An arginine on one of the target's helices sat at the center of this binding site, with aromatic rings from an antibody's heavy chain packed against it and acidic side chains from the light chain pairing with its charge. The target was a DUF2511 domain-containing protein from Pseudomonas, possibly one domain of it, and the binder was an antibody Fv.

Target sequence: MRFCLMFPAVLALAGCGGEGGVTVSHAEYGEKWPFTVEKVELACQDGPPSALAKTEDGKLYALNGSARSKASQNGWLDGRLISKPNPELPGTTMDYSEISARAMKLCPSYAG

Starting design: VH: QVQLVQSGGGLVQPGGSLRVSCAASGFTFSDYVMDWVRQAPGKGFEWVGRSNSKANNFTTEYAASVRGRFTISRHTSEDLLYLELNTVKTEDTAVYFCARTQTYGFEDHEEPSRMDIWGQGTMVTVSS VL: DIQMTQSPSSVSASVGDRVIITCRASQGILDDLAWYQQKPGRAPRLLIYDAKYLESGVPSRFSGRGSGTEFTLTINSLQPEDFATYYCQQYFSLPLTFGGGTKVEIK

Here is the predicted structure of the unmutated complex.
């Protein structure tokens, strides 16, 4: 399904990780945009499907329970750290479950 | 074997006090978040409060309905969790459950999730 | 506080039936939802966590689905030991809150 490319002129340890490549942004979601950053790249690590958001600085944020369960081992951050406050319930953050579902669809084993 | 065994409870008059206890075994007690949950007779559940794990210095949280009246504490060397009910009201009548709460670990905090192990429950009756 | 609304409040069913229980949150809670089973005079038992994952030792006839505000617990091929009351519970924020329960009874 996926592969690592190792270029001869570069001493880089390329991570052969999960599925990625879908960018979502504030422009697409408007006022429903749940994050404090303007865009994220969605990714998914299978086994079981773990939804991730990658920010421009390269950090990965766990979006679902499966990702949170693996977060310590993988160095992933809590998705709530980039979540906007929910104006309708002070003290909570906005829900990003729709974006999490989009990320999970990048995993081949995800059945909905 | 992992288990929570409760004791204490009973009959108390309004304005009185009592303590319920929860004895943990089969796991590293100090590593886990612990919650208290109550169920009034014939009713659903109400969360009472939390003792965070050693990672968060055993700090406590309380439901608004009991804050200032109830105290959650641990006897860490004996693997005991306590709930002290003070200034009790008739609406405090319930079965009280202790529960072990699983967490997700992040580099900078832990995030509590489901209650995977429950004690058998302790009846508290507040009546004059 | 996040309100959790369960439906139906009760269901009459026969052994072998498929039972579906619905839970709605008053705001989005990601997948931070657990399902518990309680029999009379007993402590609750965790069945499902993170909306869809089976707790160890729970039979595979139980399944969970949903995220955001809408969640379901499905019991495929109801067994005699499944007659109980079922509760959803959110752990997105404090205070933790529970659904009102769904009593599954013998028809």
């Amino acid at each position: 399904m996926r592969f690592c490319l190792m270029f001869p002129a570069v001493l880089a340890l390329a991570g052969c990780g999960g599925e990625g490549g879908v960018t979502v942004s504030h422009a697409e979601y408007g006022e429903k945009w749940p994050f404090t950053v303007e865009k994220v790249e969605l990714a998914c690590q299978d086994g079981p499907p773990s939804a991730l958001a990658k920010t421009e600085d390269g950090k990965l944020y766990a979006l679902n329970g499966s990702a949170r369960s693996k977060a310590s081992q993988n160095g992933w951050l809590d998705g709530r750290l980039i979540s906007k406050p929910n104006p309708e319930l002070p003290g909570t953050t906005m829900d990003y479950s729709e974006i999490s579902a989009r990320a999970m669809k990048l995993c081949p084993s995800y059945a909905g | 074997q992992v288990q929570l065994v409760q004791s204490g409870g009973g009959l108390v008059q309004p304005g009185g006090s009592l303590r319920v206890s929860c004895a943990a075994s089969g796991f590293t007690f100090s590593d886990y978040v612990m919650d208290w949950v109550r169920q009034a007779p014939g009713k659903g559940f109400e969360w009472v409060g939390r003792s965070n794990s050693k990672a968060n210095n055993f700090t406590t949280e309380y439901a608004a309905s009991v804050r200032g009246r109830f105290t959650i504490s641990r006897h860490t060397s004996e693997d005991l969790l306590y709930l002290e009910l003070n200034t009790v009201k008739t609406e405090d009548t319930a079965v009280y459950f202790c529960a072990r709460t699983q967490t997700y670990g992040f580099e900078d905090h832990e995030e509590p999730s489901r209650m995977d192990i429950w004690g058998q429950g302790t009846m508290v009756t507040v009546s004059s | 506080d996040i309100q959790m609304t369960q439906s139906p409040s009760s269901v009459s069913a026969s052994v072998g039936d498929r039972v579906i229980i619905t839970c709605r949150a008053s705001q989005g809670i990601l997948d931070d939802l657990a399902w518990y089973q309680q029999k009379p005079g007993r402590a609750p038992r965790l069945l499902i966590y993170d909306a869809k994952y089976l707790e160890s030792g729970v039979p595979s006839r139980f399944s969970g689905r949903g995220s955001g505000t809408e969640f379901t617990l499905t019991i495929n091929s109801l067994q005699p030991e499944d007659f109980a009351t079922y509760y959803c519970q959110q752990y997105f924020s404090l205070p933790l809150t529970f659904g009102g329960g769904t009593k599954v009874e013998i028809k």

Every structure and outcome here was computed, with mutants judged by a predicted interface score and none confirmed by experiment. Numbering runs sequentially along each chain. Antibody residues are marked heavy or light, and all others belong to the target.

The central arginine was Arg68. The heavy chain's CDR-H3 covered it and reached toward Asp78 and Arg80, while the light chain's CDR-L1 met both arginines and the stretch around Asp95. Each mutant carried one new mutation and was compared with the incumbent, the best design up to then.

Light Asp50Glu, in CDR-L2, was far inferior by the score. The aspartate had packed on Gly65. The longer glutamate kept that contact and added a salt bridge with Arg68, while light Gln27 gained a hydrogen bond to Asn86. These gains did not explain the drop.

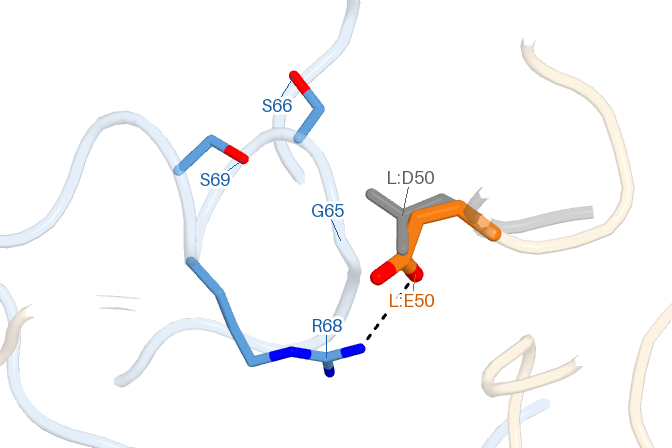
Light Asp50Glu beside Gly65, Ser66 and Arg68, with the old side chain gray, the new one orange and the target's residues blue. Throughout, dashed lines are the polar contacts of just the one model drawn; the text counts only contacts that most of the models share.

Heavy Phe106Lys also scored far below the incumbent. This CDR-H3 ring had rested on Arg68, Ala71, Leu77 and Asp78, and with lysine there the complex could not be modelled reliably. A flexible, positive chain was probably a poor substitute for a flat ring between an arginine and nonpolar side chains.

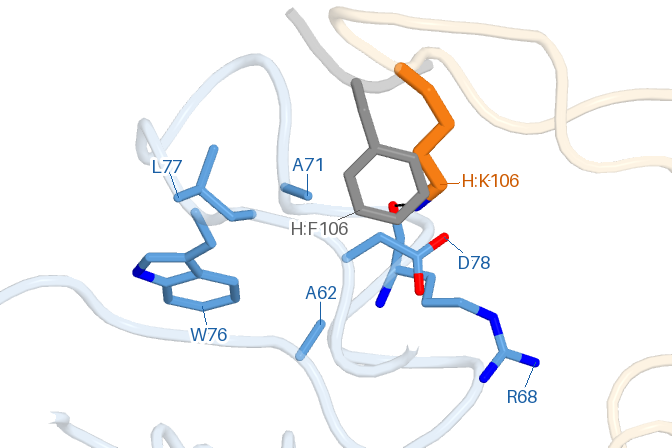
Heavy Phe106Lys among Arg68, Ala71, Leu77 and Asp78.

Light Leu30Tyr, in CDR-L1, proved markedly inferior. Leucine had packed on Asp95 and Tyr96, with a hydrogen bond from its backbone to Asp95. The mutant's placement was uncertain, perhaps because tyrosine was too large for a spot where the chains ran so close.

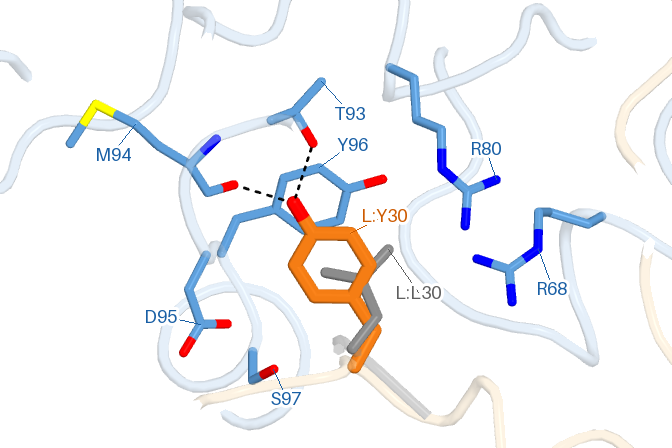
Light Leu30Tyr near Asp95, Tyr96 and Ser97.

With light Phe92His, in CDR-L3, the score fell steeply. Phenylalanine had packed on Arg80 and Thr92 and hydrogen-bonded to Arg80 through its backbone. Histidine kept that bond and added another to Arg80, and light Leu30 picked up contact with Ser97, but the ring's packing vanished. The nonpolar surface seemed to be worth more than the extra bond.

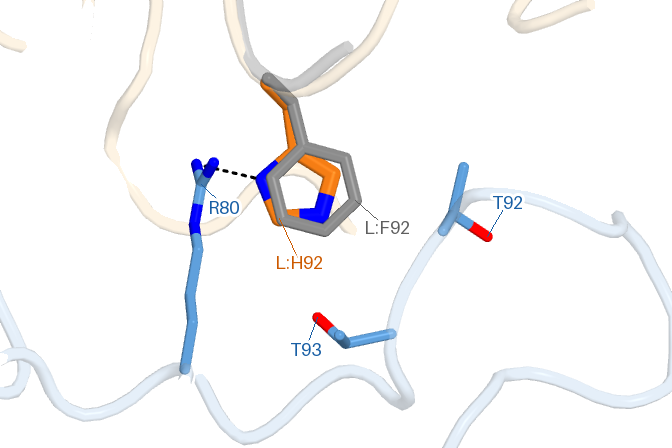
Light Phe92His beside Arg80, Thr92 and Thr93.

Heavy Glu111Asp, in CDR-H3, left the score about level, and the incumbent stayed. Glutamate had formed a salt bridge with Arg80 while lying close to the like charge of Asp78. Aspartate bridged to both Arg68 and Arg80 but was still near Asp78, so the likely repulsion remained.

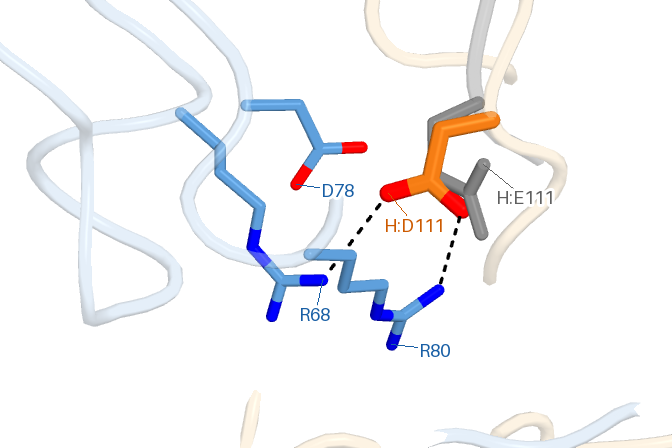
Heavy Glu111Asp with Arg68, Asp78 and Arg80.

Light Asp31Thr was inferior by a wide margin. This CDR-L1 aspartate had packed on Asn64, hydrogen-bonded to the backbone of Gly65 and formed a salt bridge with Arg68. Threonine can make hydrogen bonds but has no charge to offer an arginine, which may be why no dependable binding arrangement emerged.

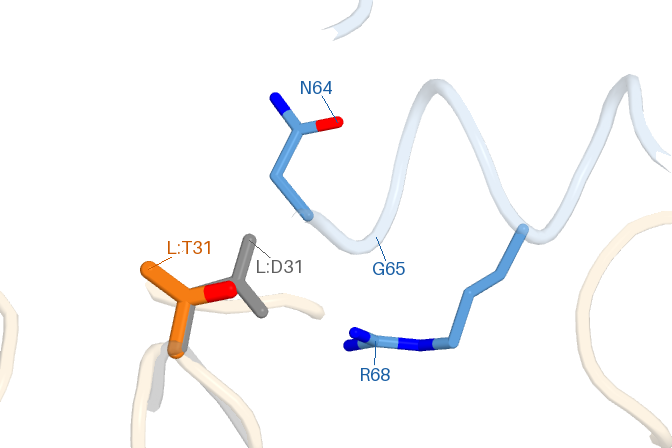
Light Asp31Thr, overlaid on the incumbent's pose, with Asn64, Gly65 and Arg68.

Light Phe92Ser came out far inferior too, and the prediction could not settle how the partners met. Serine removed the ring that had covered Arg80 and Thr92, supporting the idea that this position needed a broad nonpolar face.

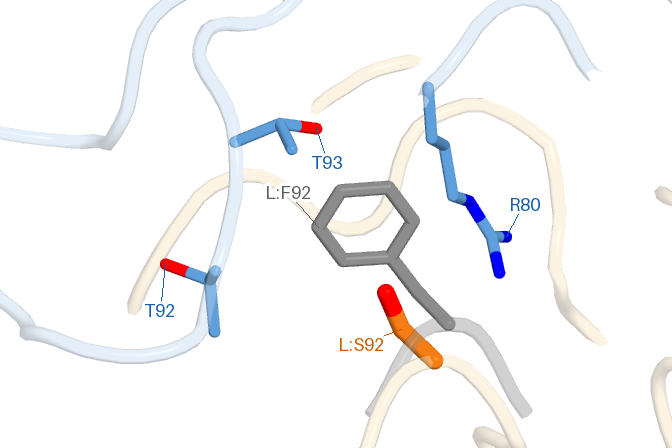
Light Phe92Ser next to Arg80, Thr92 and Thr93.

For light Asp31His, the result was a much inferior score. Histidine gave up the contacts with Asn64, Gly65 and Arg68 and leaned on Ser97 instead. Light Asp50 gained a salt bridge with Arg68, but that apparently could not replace an acid that engaged the arginine and the backbone together.

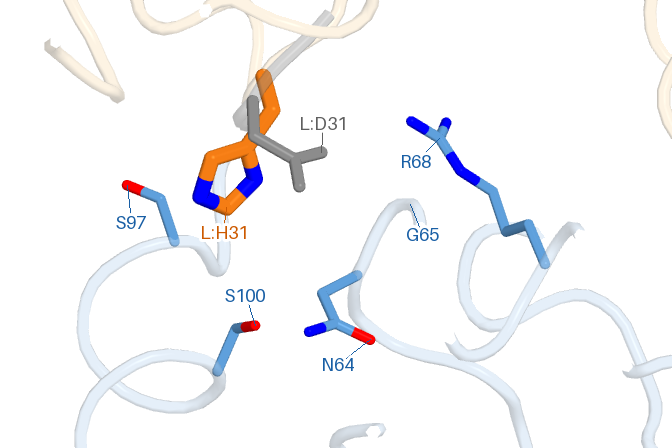
Light Asp31His with Asn64, Gly65, Arg68 and Ser97.

Light Asp31Tyr likewise landed far beneath the incumbent, without a trustworthy model of the complex. Small, medium and large replacements had now all lost the charge that paired with Arg68, which pointed to the carboxylate as more important than size alone.

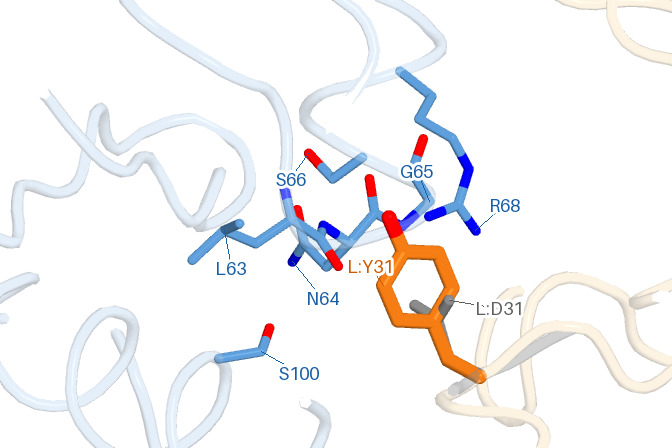
Light Asp31Tyr, superimposed on the incumbent's pose, near Asn64, Gly65 and Arg68.

Heavy His109Lys, in CDR-H3, was plainly inferior by the score. Histidine had packed on Asp78 and hydrogen-bonded to it. Lysine kept the packing and exchanged the hydrogen bond for a salt bridge. An exposed ion pair competes with water, so the compact ring may have been the better partner.

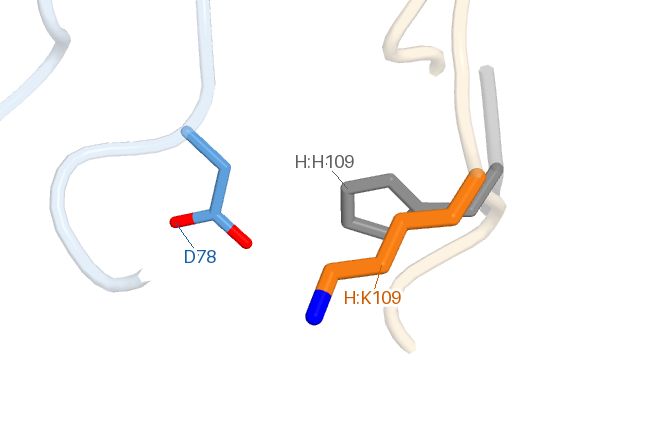
Heavy His109Lys facing Asp78.

Heavy Glu111Met was superior by the score and became the incumbent. Methionine surrendered the salt bridge with Arg80 and packed on both Arg68 and Arg80, whose long side chains offer nonpolar surface as well as charge. It also removed the negative charge near Asp78, which aspartate had retained. That relief, the new packing or both could account for the gain, and later mutants all carried it.

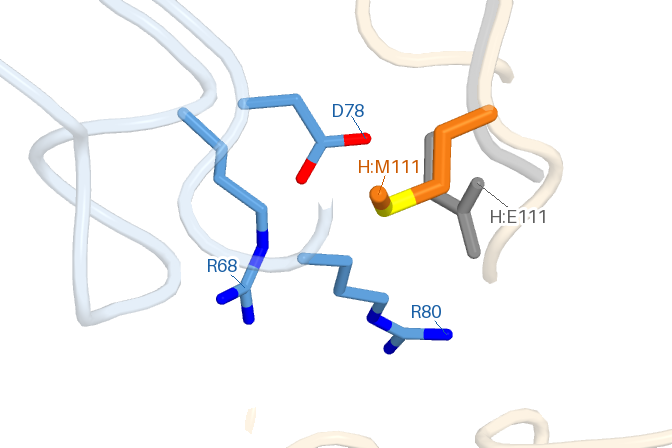
Heavy Glu111Met among Arg68, Asp78 and Arg80.

Light Phe92Pro scored far worse than the new incumbent, and its position on the target was left in doubt. Like serine, proline had no aromatic face to lay on Arg80, and its rigid backbone may also have bent the loop.

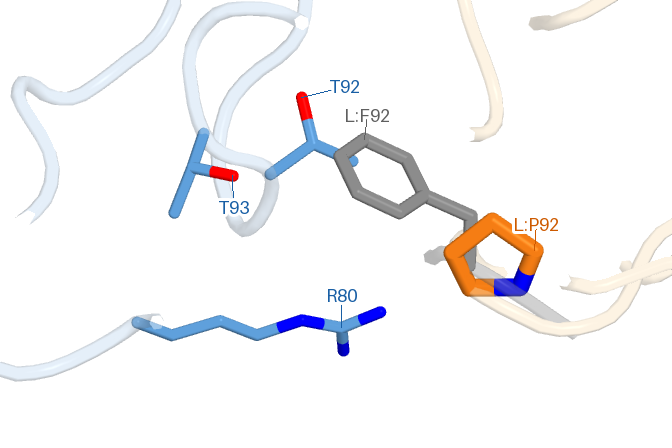
Light Phe92Pro beside Arg80, Thr92 and Thr93.

Light Gly28Ala, in CDR-L1, was sharply inferior. Glycine had only grazed Asp95. Alanine packed against it, but light Leu30 lost its backbone hydrogen bond to that same aspartate. One added methyl group seemed enough to nudge the loop out of place.

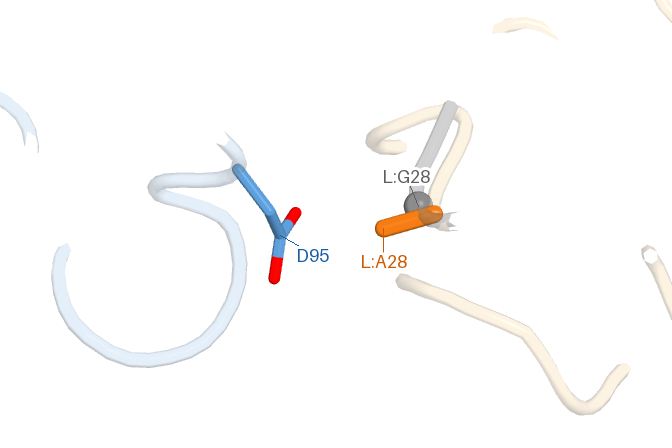
Light Gly28Ala next to Asp95.

Heavy His109Arg took the score far below the incumbent's. In that design, histidine hydrogen-bonded to Asp78 and packed on both Asp78 and Leu81. Arginine made a salt bridge with Asp78 but lost the packing, and a backbone hydrogen bond regained between light Gly68 and Ser97 did not compensate. As with lysine, a long positive chain appeared to suit this spot less than the ring.

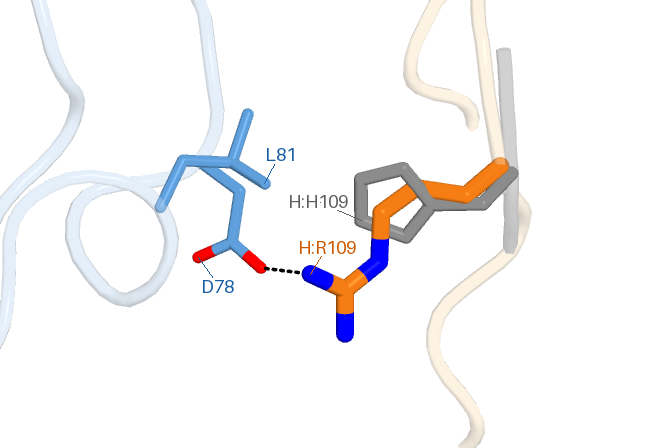
Heavy His109Arg with Asp78 and Leu81.

Heavy Phe106Ile was greatly inferior, yielding no reliable model of the complex. Isoleucine is nonpolar, so this suggested that hydrophobicity alone was insufficient. Spanning Arg68, Ala71, Leu77 and Asp78 probably took the reach and flatness of a ring.

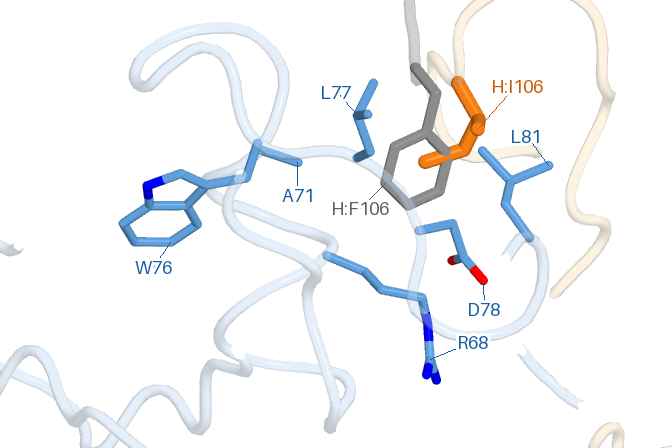
Heavy Phe106Ile among Arg68, Ala71, Leu77 and Asp78.

By the score, light Gly28Asp was far inferior, and its docking was uncertain. It put a side chain where even alanine had seemed too much, and presumably brought a like charge toward Asp95 as well.

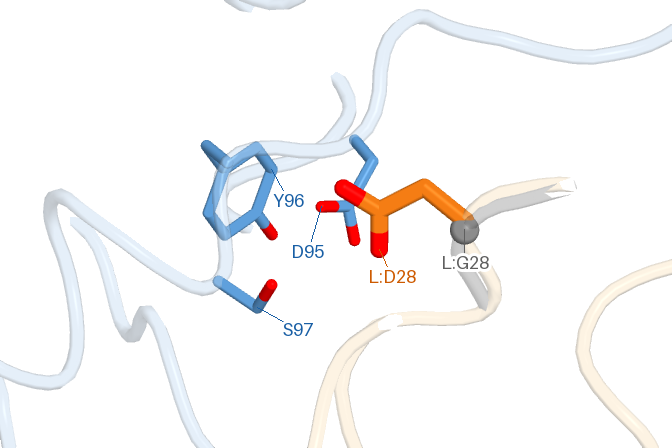
Light Gly28Asp, laid onto the incumbent's pose, near Asp95, Tyr96 and Ser97.

Light Leu30Asn scored as superior and took over as the incumbent. Asparagine gave up leucine's packing on Asp95 but kept the backbone hydrogen bond to it and the packing on Tyr96. It also added hydrogen bonds to the backbone of Tyr96 and Ser97. Elsewhere, light Asp50 gained a salt bridge with Arg68, and light Phe92 shifted from Thr92 to Thr93. An amide of roughly leucine's size likely matched this exposed backbone without the bulk of tyrosine.

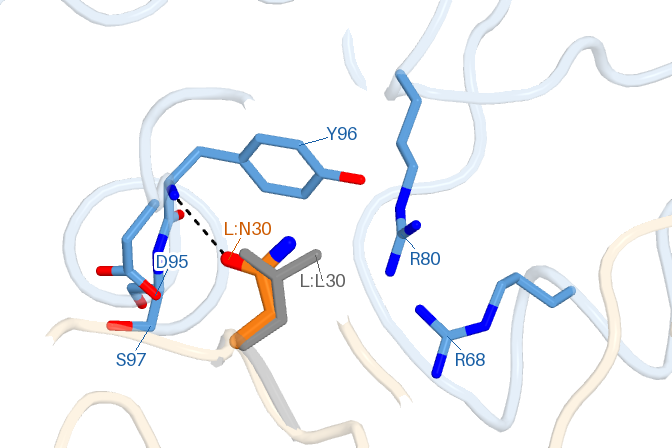
Light Leu30Asn with Asp95, Tyr96 and Ser97.

The best design overall combined heavy Glu111Met with light Leu30Asn. It was superior to the start by the score, and its interface was predicted with confidence. In this model, heavy Met111 still packed on Arg68 but no longer on Arg80.

Final design: VH: QVQLVQSGGGLVQPGGSLRVSCAASGFTFSDYVMDWVRQAPGKGFEWVGRSNSKANNFTTEYAASVRGRFTISRHTSEDLLYLELNTVKTEDTAVYFCARTQTYGFEDHEMPSRMDIWGQGTMVTVSS VL: DIQMTQSPSSVSASVGDRVIITCRASQGINDDLAWYQQKPGRAPRLLIYDAKYLESGVPSRFSGRGSGTEFTLTINSLQPEDFATYYCQQYFSLPLTFGGGTKVEIK

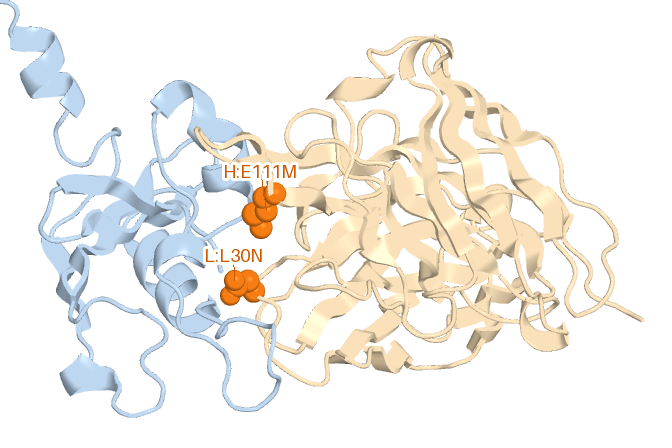
The whole final complex, with the target pale blue, the binder pale orange and the side chains that differ from the start as orange spheres.

For this target, the predictions favored surrounding the two arginines with both rings and acids. Arg68 was best served by phenylalanine at heavy 106 and aspartate at light 31, and Arg80 by phenylalanine at light 92. Heavy Tyr104 packed on Arg68 and light Asp32 bridged to both arginines, though neither was varied. Near Asp78, the models preferred histidine at heavy 109 and a neutral methionine at heavy 111. Along Asp95 to Ser97, they preferred glycine at light 28 and a compact amide at light 30 that could bond to the target's backbone.

The predictions argued against replacing those phenylalanines, removing the charge at light 31, or adding bulk at light 28 or 30. They also disfavored lengthening the acid at light 50 or putting a long positive chain at heavy 109, where a new salt bridge came with an inferior score each time.